Changing a minibinder against a Bacillales polyketide cyclase

The starting design is a 69-residue minibinder with three helices, the first two of which rest against a largely hydrophobic patch on its target, a polyketide cyclase from Bacillales. Every structure here is computed, and every verdict on binding is drawn from those predictions, with nothing measured.

Target sequence: MKEIISYTGIIEKPYEEVVSYLSTMPIGRITASHLPLLLTGASGSGGTLQVKGGPQLFTIYTGDEAAAIRVAYMDIDAANGHFTVFGGWWYRNDYELKPHAKGCQIRYSIGNAASPLSSWLVPLLKDYRGYKNEKRTGRMMRAFDDWVAVLGVRLHCKAYRY

Starting binder sequence: NEDAELKEFLDAFEQMMEEAKNASADEIEDGIDALKMMLKNNTDISKEQREAAREFLKKLEEEEEKKSQ

In silico complex, binder last:
């Protein structure tokens, strides 16, 4: 995978508590705000979602069951503190957790996971170009900051981008 | 501009074909699937870009068939 964007956050709670919280995946009909991880990029959604699968690999769909469209996969590897959101082609988003002196560190990254052959198509995509422009726009930085703030509220702790 | 945008497509396709010459049939099939997905999901593609991509898709399918034998 070739990394495009990364941000780091600190959650002032023990690593195990943060991992436990982020590993609690809802099943069934939900909204995106019920997901522990961000659903962003080409697969982002504002409406009702369906979550299927588990206990480690989950599939996220949009729309009614008759017209459900797969939006993303989520791999919840609680044993290693590593969570992944991916579309199945190029888009991959990693959350790597580790203990930190102030609690827990989360390294958030977005990357291009396309195979060597199909990777040549990726620069042609508007969503990819949007991520490459992150230094100018700061859109994912703001999304990460908002996500970290919500996490701090839910865990009742200080949480901030580092 | 339209000429620069088409050139970007043609340049990417040229690189993909060079990679495909040394790729397995399975790797080429992954590339074929990705190209089809791009064409299906990208509404900004011009008629000329779409035609070039469909022509290139045929070349990838021919290469994949050759590698499957």

On the binder's first helix, F9 lies against target L124, F13 against L121, Q15 against W120, and M16 across L117, W120 and L121. On the second, A34 meets target W89, L35 meets L121, and M38 meets L121 and L125. Binder E8 and D44 form salt bridges with target R129 and K126, respectively. Each round changes the working design, the best binder so far, and is judged against it.

1. Binder M16 rests on target L117, W120 and L121, and binder M38 on L121 and L125. Does M16→I/M38→F weaken predicted binding? Yes, greatly, and the starting design stays. The variant cannot be placed reliably on the target. Both flexible methionines give way to stiffer shapes, so either could be the misfit.

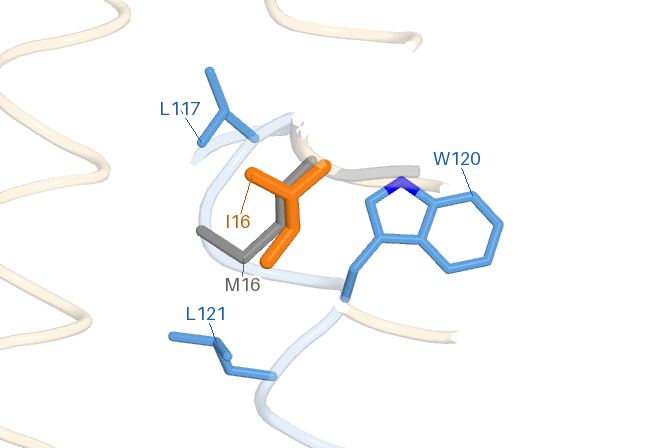
M16→I beside target L117, W120 and L121, with the old side chain gray, the new one orange and the target's residues blue. The close-ups each come from a single predicted structure, whose polar contacts are dashed; the discussion ignores those that don't recur across predictions.

2. Binder F9 lies against target L124, while A23, in a loop, has no lasting contact. Should we expect F9→V/A23→K to leave binding intact, or change it? Change it, much for the worse, with no dependable binding position predicted. Valine may be too short to cover L124, though the lysine could also contribute.

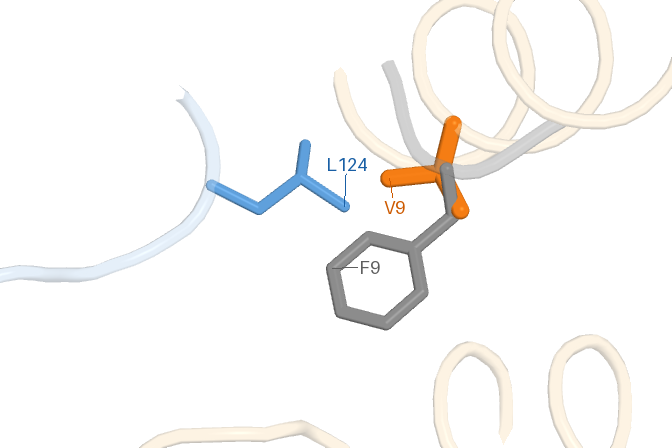
F9→V near target L124, with the variant overlaid on the earlier design's pose.

3. Binder M16 spans target L117, W120 and L121, whereas A53, in the third helix, has no regular target partner. Does the M16→I/A53→L variant hold on more tightly? Seemingly not; its predicted grip loosens sharply, and its placement is uncertain. M16→I is shared with round 1, which suggests that branching near the backbone suits this position poorly.

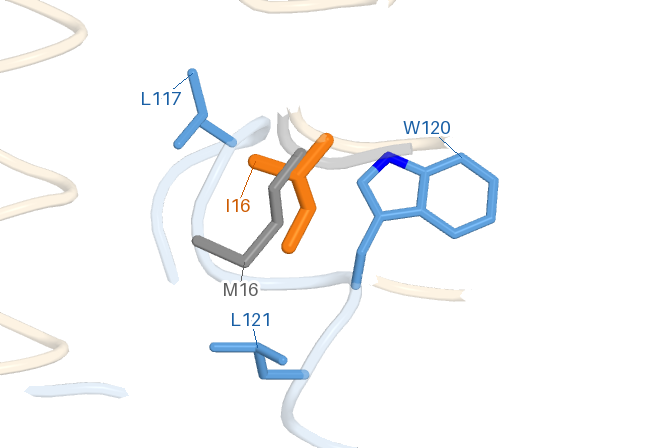
M16→I with target L117, W120 and L121.

4. In the binder's first helix, Q15 leans on target W120, and E19 grazes P116, L117 and W120. Does Q15→N/E19→K weaken predicted binding? Yes, it does. N15 still meets W120, K19 only brushes L117, and binder A12 gains contact with L124. Asparagine's poorer fit to helices or the reversed charge at 19 may explain the loss.

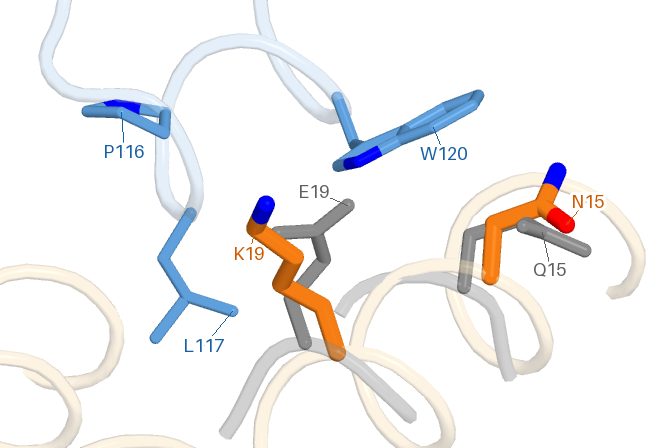
Q15→N/E19→K beside target P116, L117 and W120.

5. Neither binder N41, in the second helix, nor E61, in the third, touches the target consistently. Should we expect N41→E/E61→Q to leave binding intact, or change it? Change it, for the better, by prediction, and both changes enter the working design. E41 forms a hydrogen bond to target W89, while Q61 stays uninvolved. Binder A12 also settles against L124, and binder E19 gains a hydrogen bond to W120. Glutamate's longer reach is a plausible cause, though it is not tested alone.

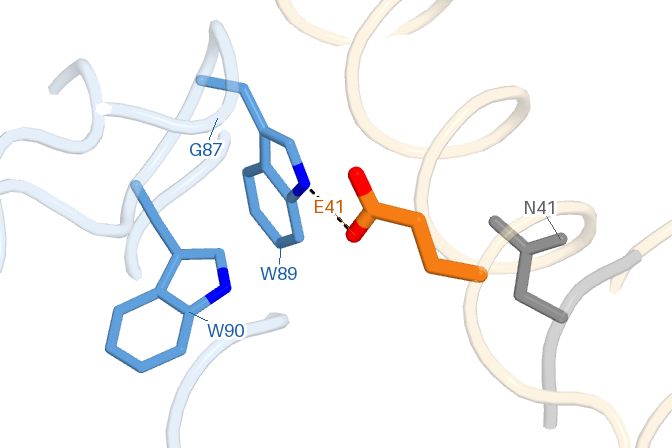
N41→E near target G87, W89 and W90.

6. Binder M16 sits among target L117, W120 and L121, and the binder's loop residue N42 skims L125. Does the M16→Y/N42→L variant hold on more tightly? Seemingly not; its computed grip is far looser, and no trustworthy complex emerges. Tyrosine's rigid ring may not fit where methionine does, although the loop change cannot be excluded.

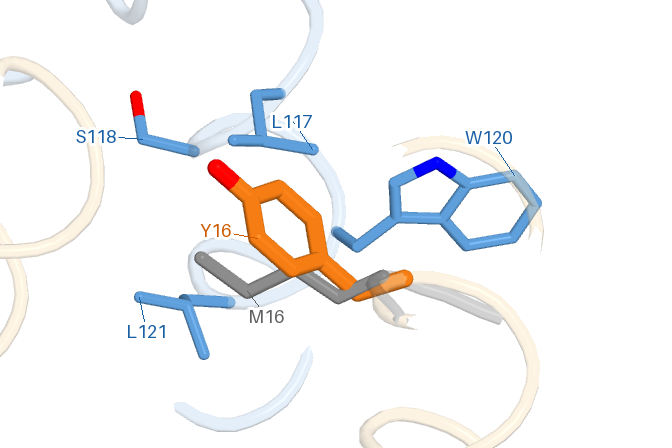
M16→Y, overlaid on the earlier design's pose, with target L117, S118, W120 and L121.

7. Binder M16 covers target L117, W120 and L121, and binder E41 hydrogen-bonds to W89. Does M16→I/E41→A weaken predicted binding? Yes, by a wide margin. I16 keeps the same partners, but A41 loses W89, and binder E19 loses both its hydrogen bond and its packing with W120. Binder N42 gains a hydrogen bond to the L124 backbone, which apparently cannot offset the poorer hold on the tryptophans.

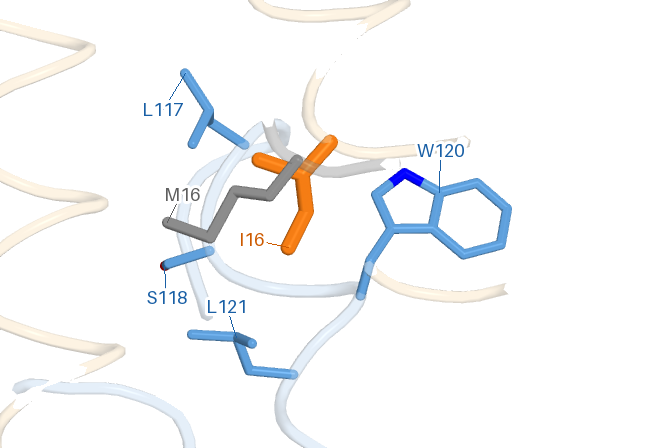
M16→I among target L117, S118, W120 and L121.

8. Binder E8 pairs with target R129, and binder L35 presses on L121. Should we expect E8→M/L35→K to leave binding intact, or change it? The prediction is a large change for the worse, with no reliable docking. Methionine cannot form the salt bridge, and lysine brings charge to a greasy surface, so both are plausible causes.

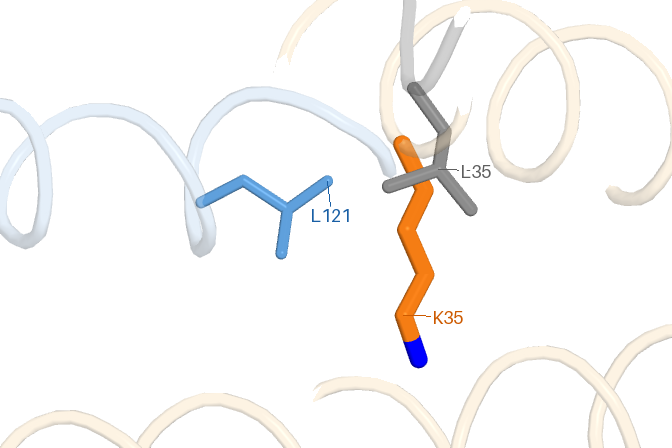
L35→K beside target L121.

9. Binder M38 contacts target L121 and L125, while I45, in a binder loop, has no stable contact. Does the M38→F/I45→F variant hold on more tightly? Seemingly yes; predicted binding improves, and both changes are carried forward. F38 keeps L121 and L125 and also reaches W89 and L124, whereas F45 only grazes L124. The ring at 38 probably helps by bridging the target's helix and its W89 loop, though F45 may contribute. This makes M16→I the likelier problem in round 1.

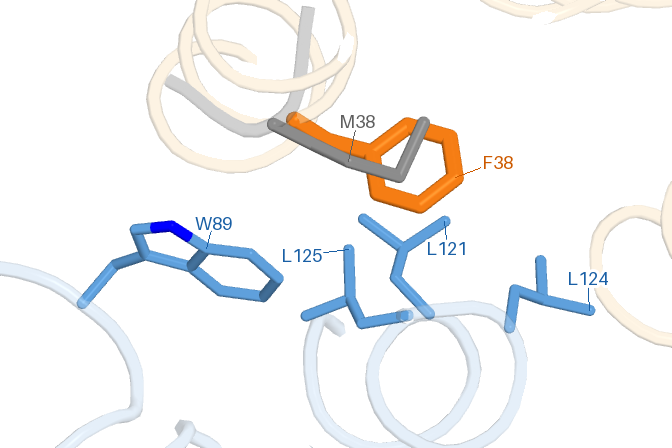
M38→F with target W89, L121, L124 and L125.

10. Binder A34 sits against target W89, to which binder E41 makes a hydrogen bond. Does A34→G/E41→D weaken predicted binding? Yes, it does. G34 only skims W89, S118 and L121, and D41 hardly reaches W89. Shortening both residues probably leaves that tryptophan less well held, and glycine may also loosen the helix.

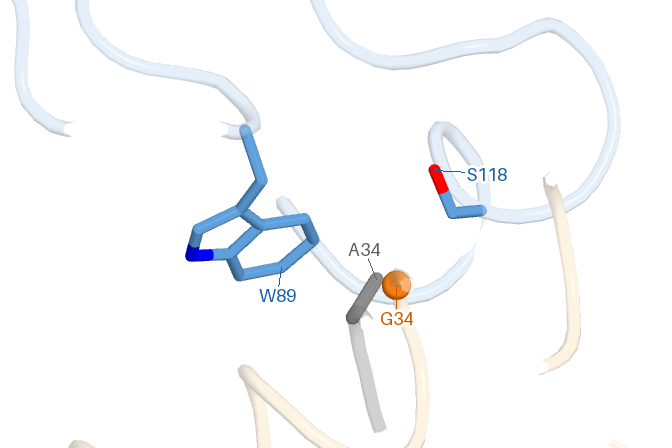
A34→G near target W89 and S118.

11. Binder A4, early in the first helix, has no lasting contact, while M37, in the second, now rests on target W89. Should we expect A4→E/M37→E to leave binding intact, or change it? Change it, for the worse, as modelled. E4 finds no partner and E37 still lies against W89, so the contacts do not explain the decline.

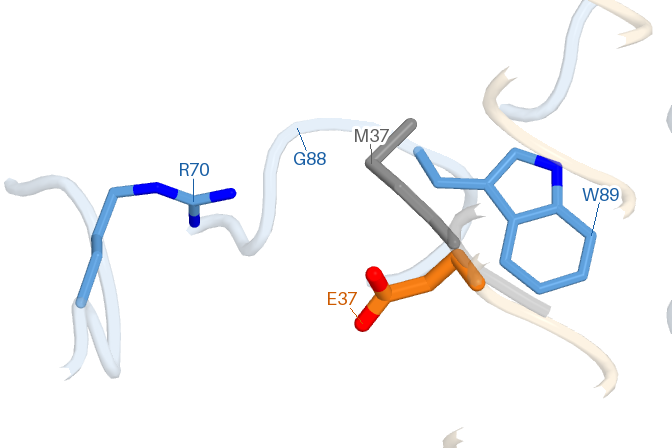
M37→E beside target R70, G88 and W89.

12. Binder E8 forms a salt bridge with target R129, and binder F38 nestles among W89, L121, L124 and L125. Does the E8→V/F38→N variant hold on more tightly? Seemingly not; its predicted grip loosens drastically, leaving its position unresolved. Valine cannot pair with arginine, and a small polar asparagine is unlikely to replace the ring's hydrophobic packing.

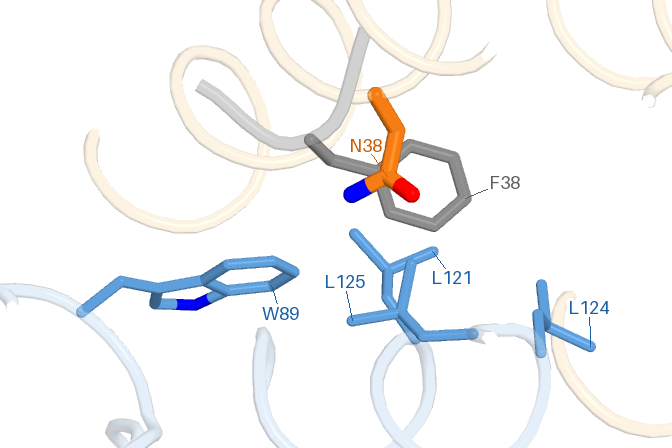
F38→N among target W89, L121, L124 and L125.

13. Binder M16 touches target L117, W120 and L121, and binder A23 has no regular partner. Does M16→I/A23→K weaken predicted binding? Yes, severely, and no convincing bound arrangement appears. M16→I has now fared badly with four different companions, suggesting that methionine's long, unbranched chain matters, although no round isolates it.

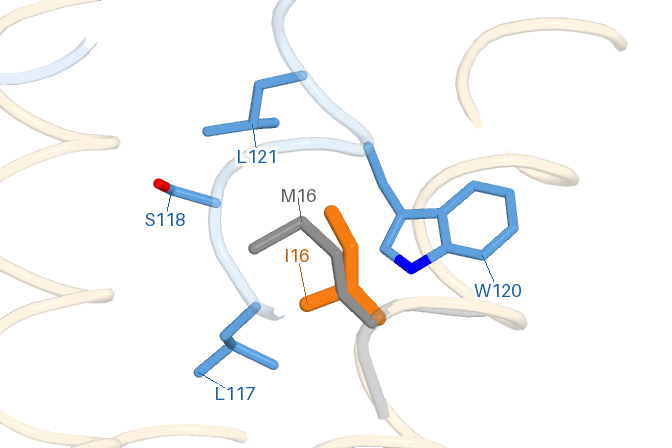
M16→I, overlaid on the earlier design's pose, with target L117, S118, W120 and L121.

14. Binder N22, ending the first helix, makes no consistent contact, and binder M37 lies on target W89. Should we expect N22→G/M37→E to leave binding intact, or change it? Leave it roughly intact, by prediction, so the working design stands. G22 remains uninvolved, while E37 keeps W89 and adds a salt bridge to target R70. That bridge is absent with the same glutamate in round 11, so it seems an unreliable gain.

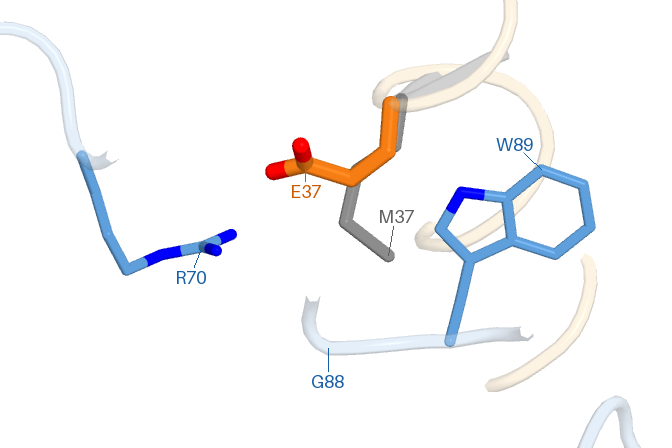
M37→E with target R70, G88 and W89.

15. Binder E8 pairs with target R129, and binder A12 lightly touches W120 and L124. Does the E8→H/A12→G variant hold on more tightly? Seemingly not; its modelled grip is much looser. H8 lies against L124, G12 only brushes W120, and binder M16 loses W120. Binder E5 takes over the bridge to R129, so the harm may come partly from glycine unsettling the first helix and its packing.

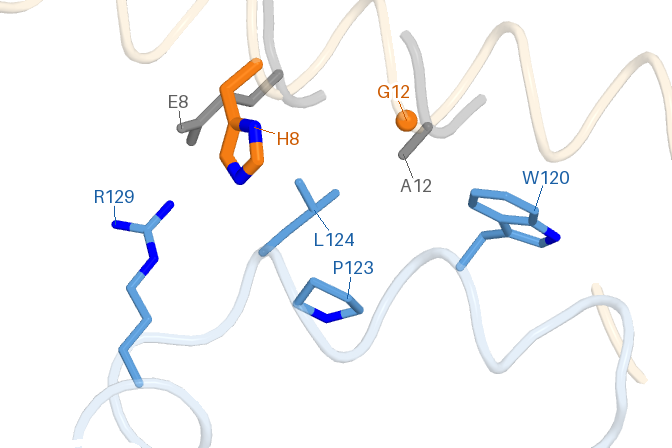
E8→H/A12→G near target W120, P123, L124 and R129.

16. Binder A20, in the first helix, and G31, in the second, both graze target L117. Does A20→K/G31→V weaken predicted binding? Yes, greatly, and the binder finds no dependable seat. There may be too little room around L117 for one or both larger side chains.

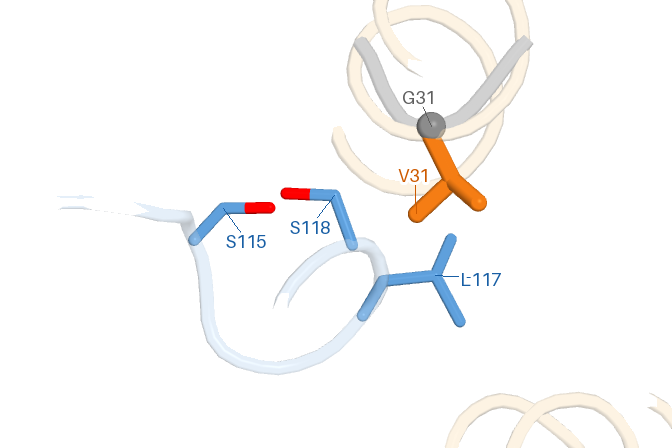
G31→V, overlaid on the earlier design's pose, near target S115, L117 and S118.

17. Binder E19 now only skims target P116, L117 and W120, while binder F38 contacts W89, L121, L124 and L125. Should we expect E19→V/F38→W to leave binding intact, or change it? Change it, much for the worse, as computed. V19 rests on L117 and W38 keeps phenylalanine's partners, but binder E41 loses its hydrogen bond to W89. The larger ring may disturb that bond, and valine may weaken the first helix.

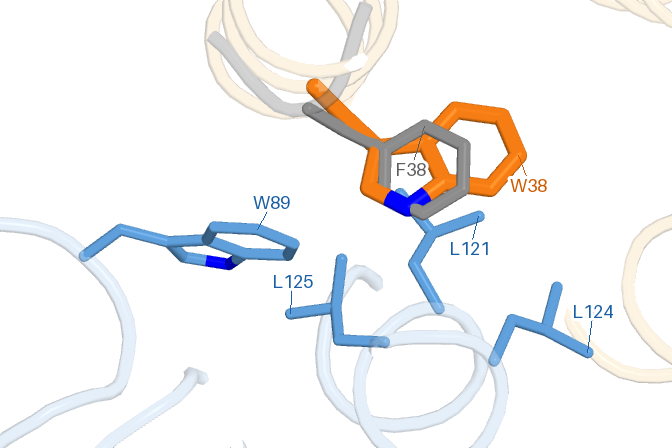
F38→W with target W89, L121, L124 and L125.

18. Binder G31 just reaches target L117, and binder F45 brushes L124. Does the G31→A/F45→M variant hold on more tightly? Seemingly not; its predicted grip stays similar, and neither change is kept. A31 settles against L117, while M45 has no persistent contact. Either both changes matter little, or a gain and a loss cancel.

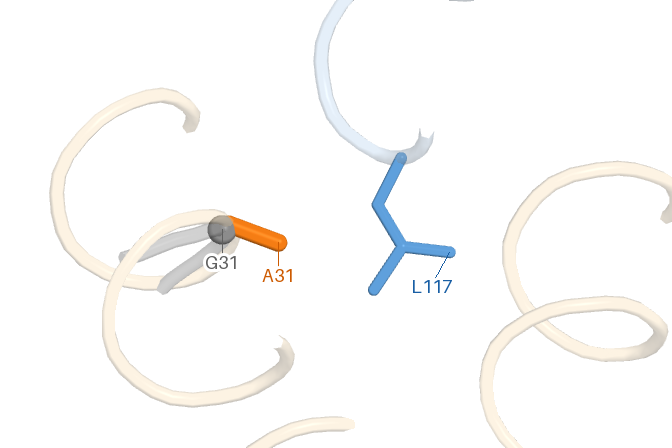
G31→A beside target L117.

The best design overall comes from round 9. It carries M38→F/N41→E/I45→F/E61→Q, has a confidently modelled interface, and is predicted to bind far better than the start.

Final binder sequence: NEDAELKEFLDAFEQMMEEAKNASADEIEDGIDALKMFLKENTDFSKEQREAAREFLKKLQEEEEKKSQ

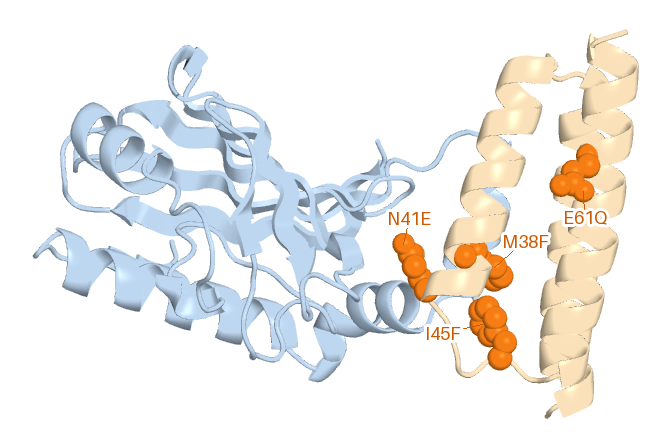
The final complex, with the target pale blue, the binder pale orange and the side chains that differ from the start as orange spheres.

The predictions favor a binder that covers the target's helical L117, W120, L121, L124 and L125 with hydrophobic side chains while also holding W89 in the neighboring loop. Binder F9, F13, M16, L35 and F38 supply that cover, with Q15 against W120. Flexible methionine appears preferable to isoleucine or tyrosine at 16, and phenylalanine appears best among the residues tried at 38. Around target W89, the favored binder has alanine at 34, methionine at 37, where glutamate is sometimes tolerated, and a glutamate at 41 long enough to form a hydrogen bond. Acidic residues at binder 8 and 44 complement target R129 and K126.

The predictions argue against charge at binder 35, a small side chain at 9, a small polar or oversized one at 38, shortening 41, glycine at 12 or 34, and bulk at 20 and 31 together. Because all changes come in pairs, each preference remains an inference.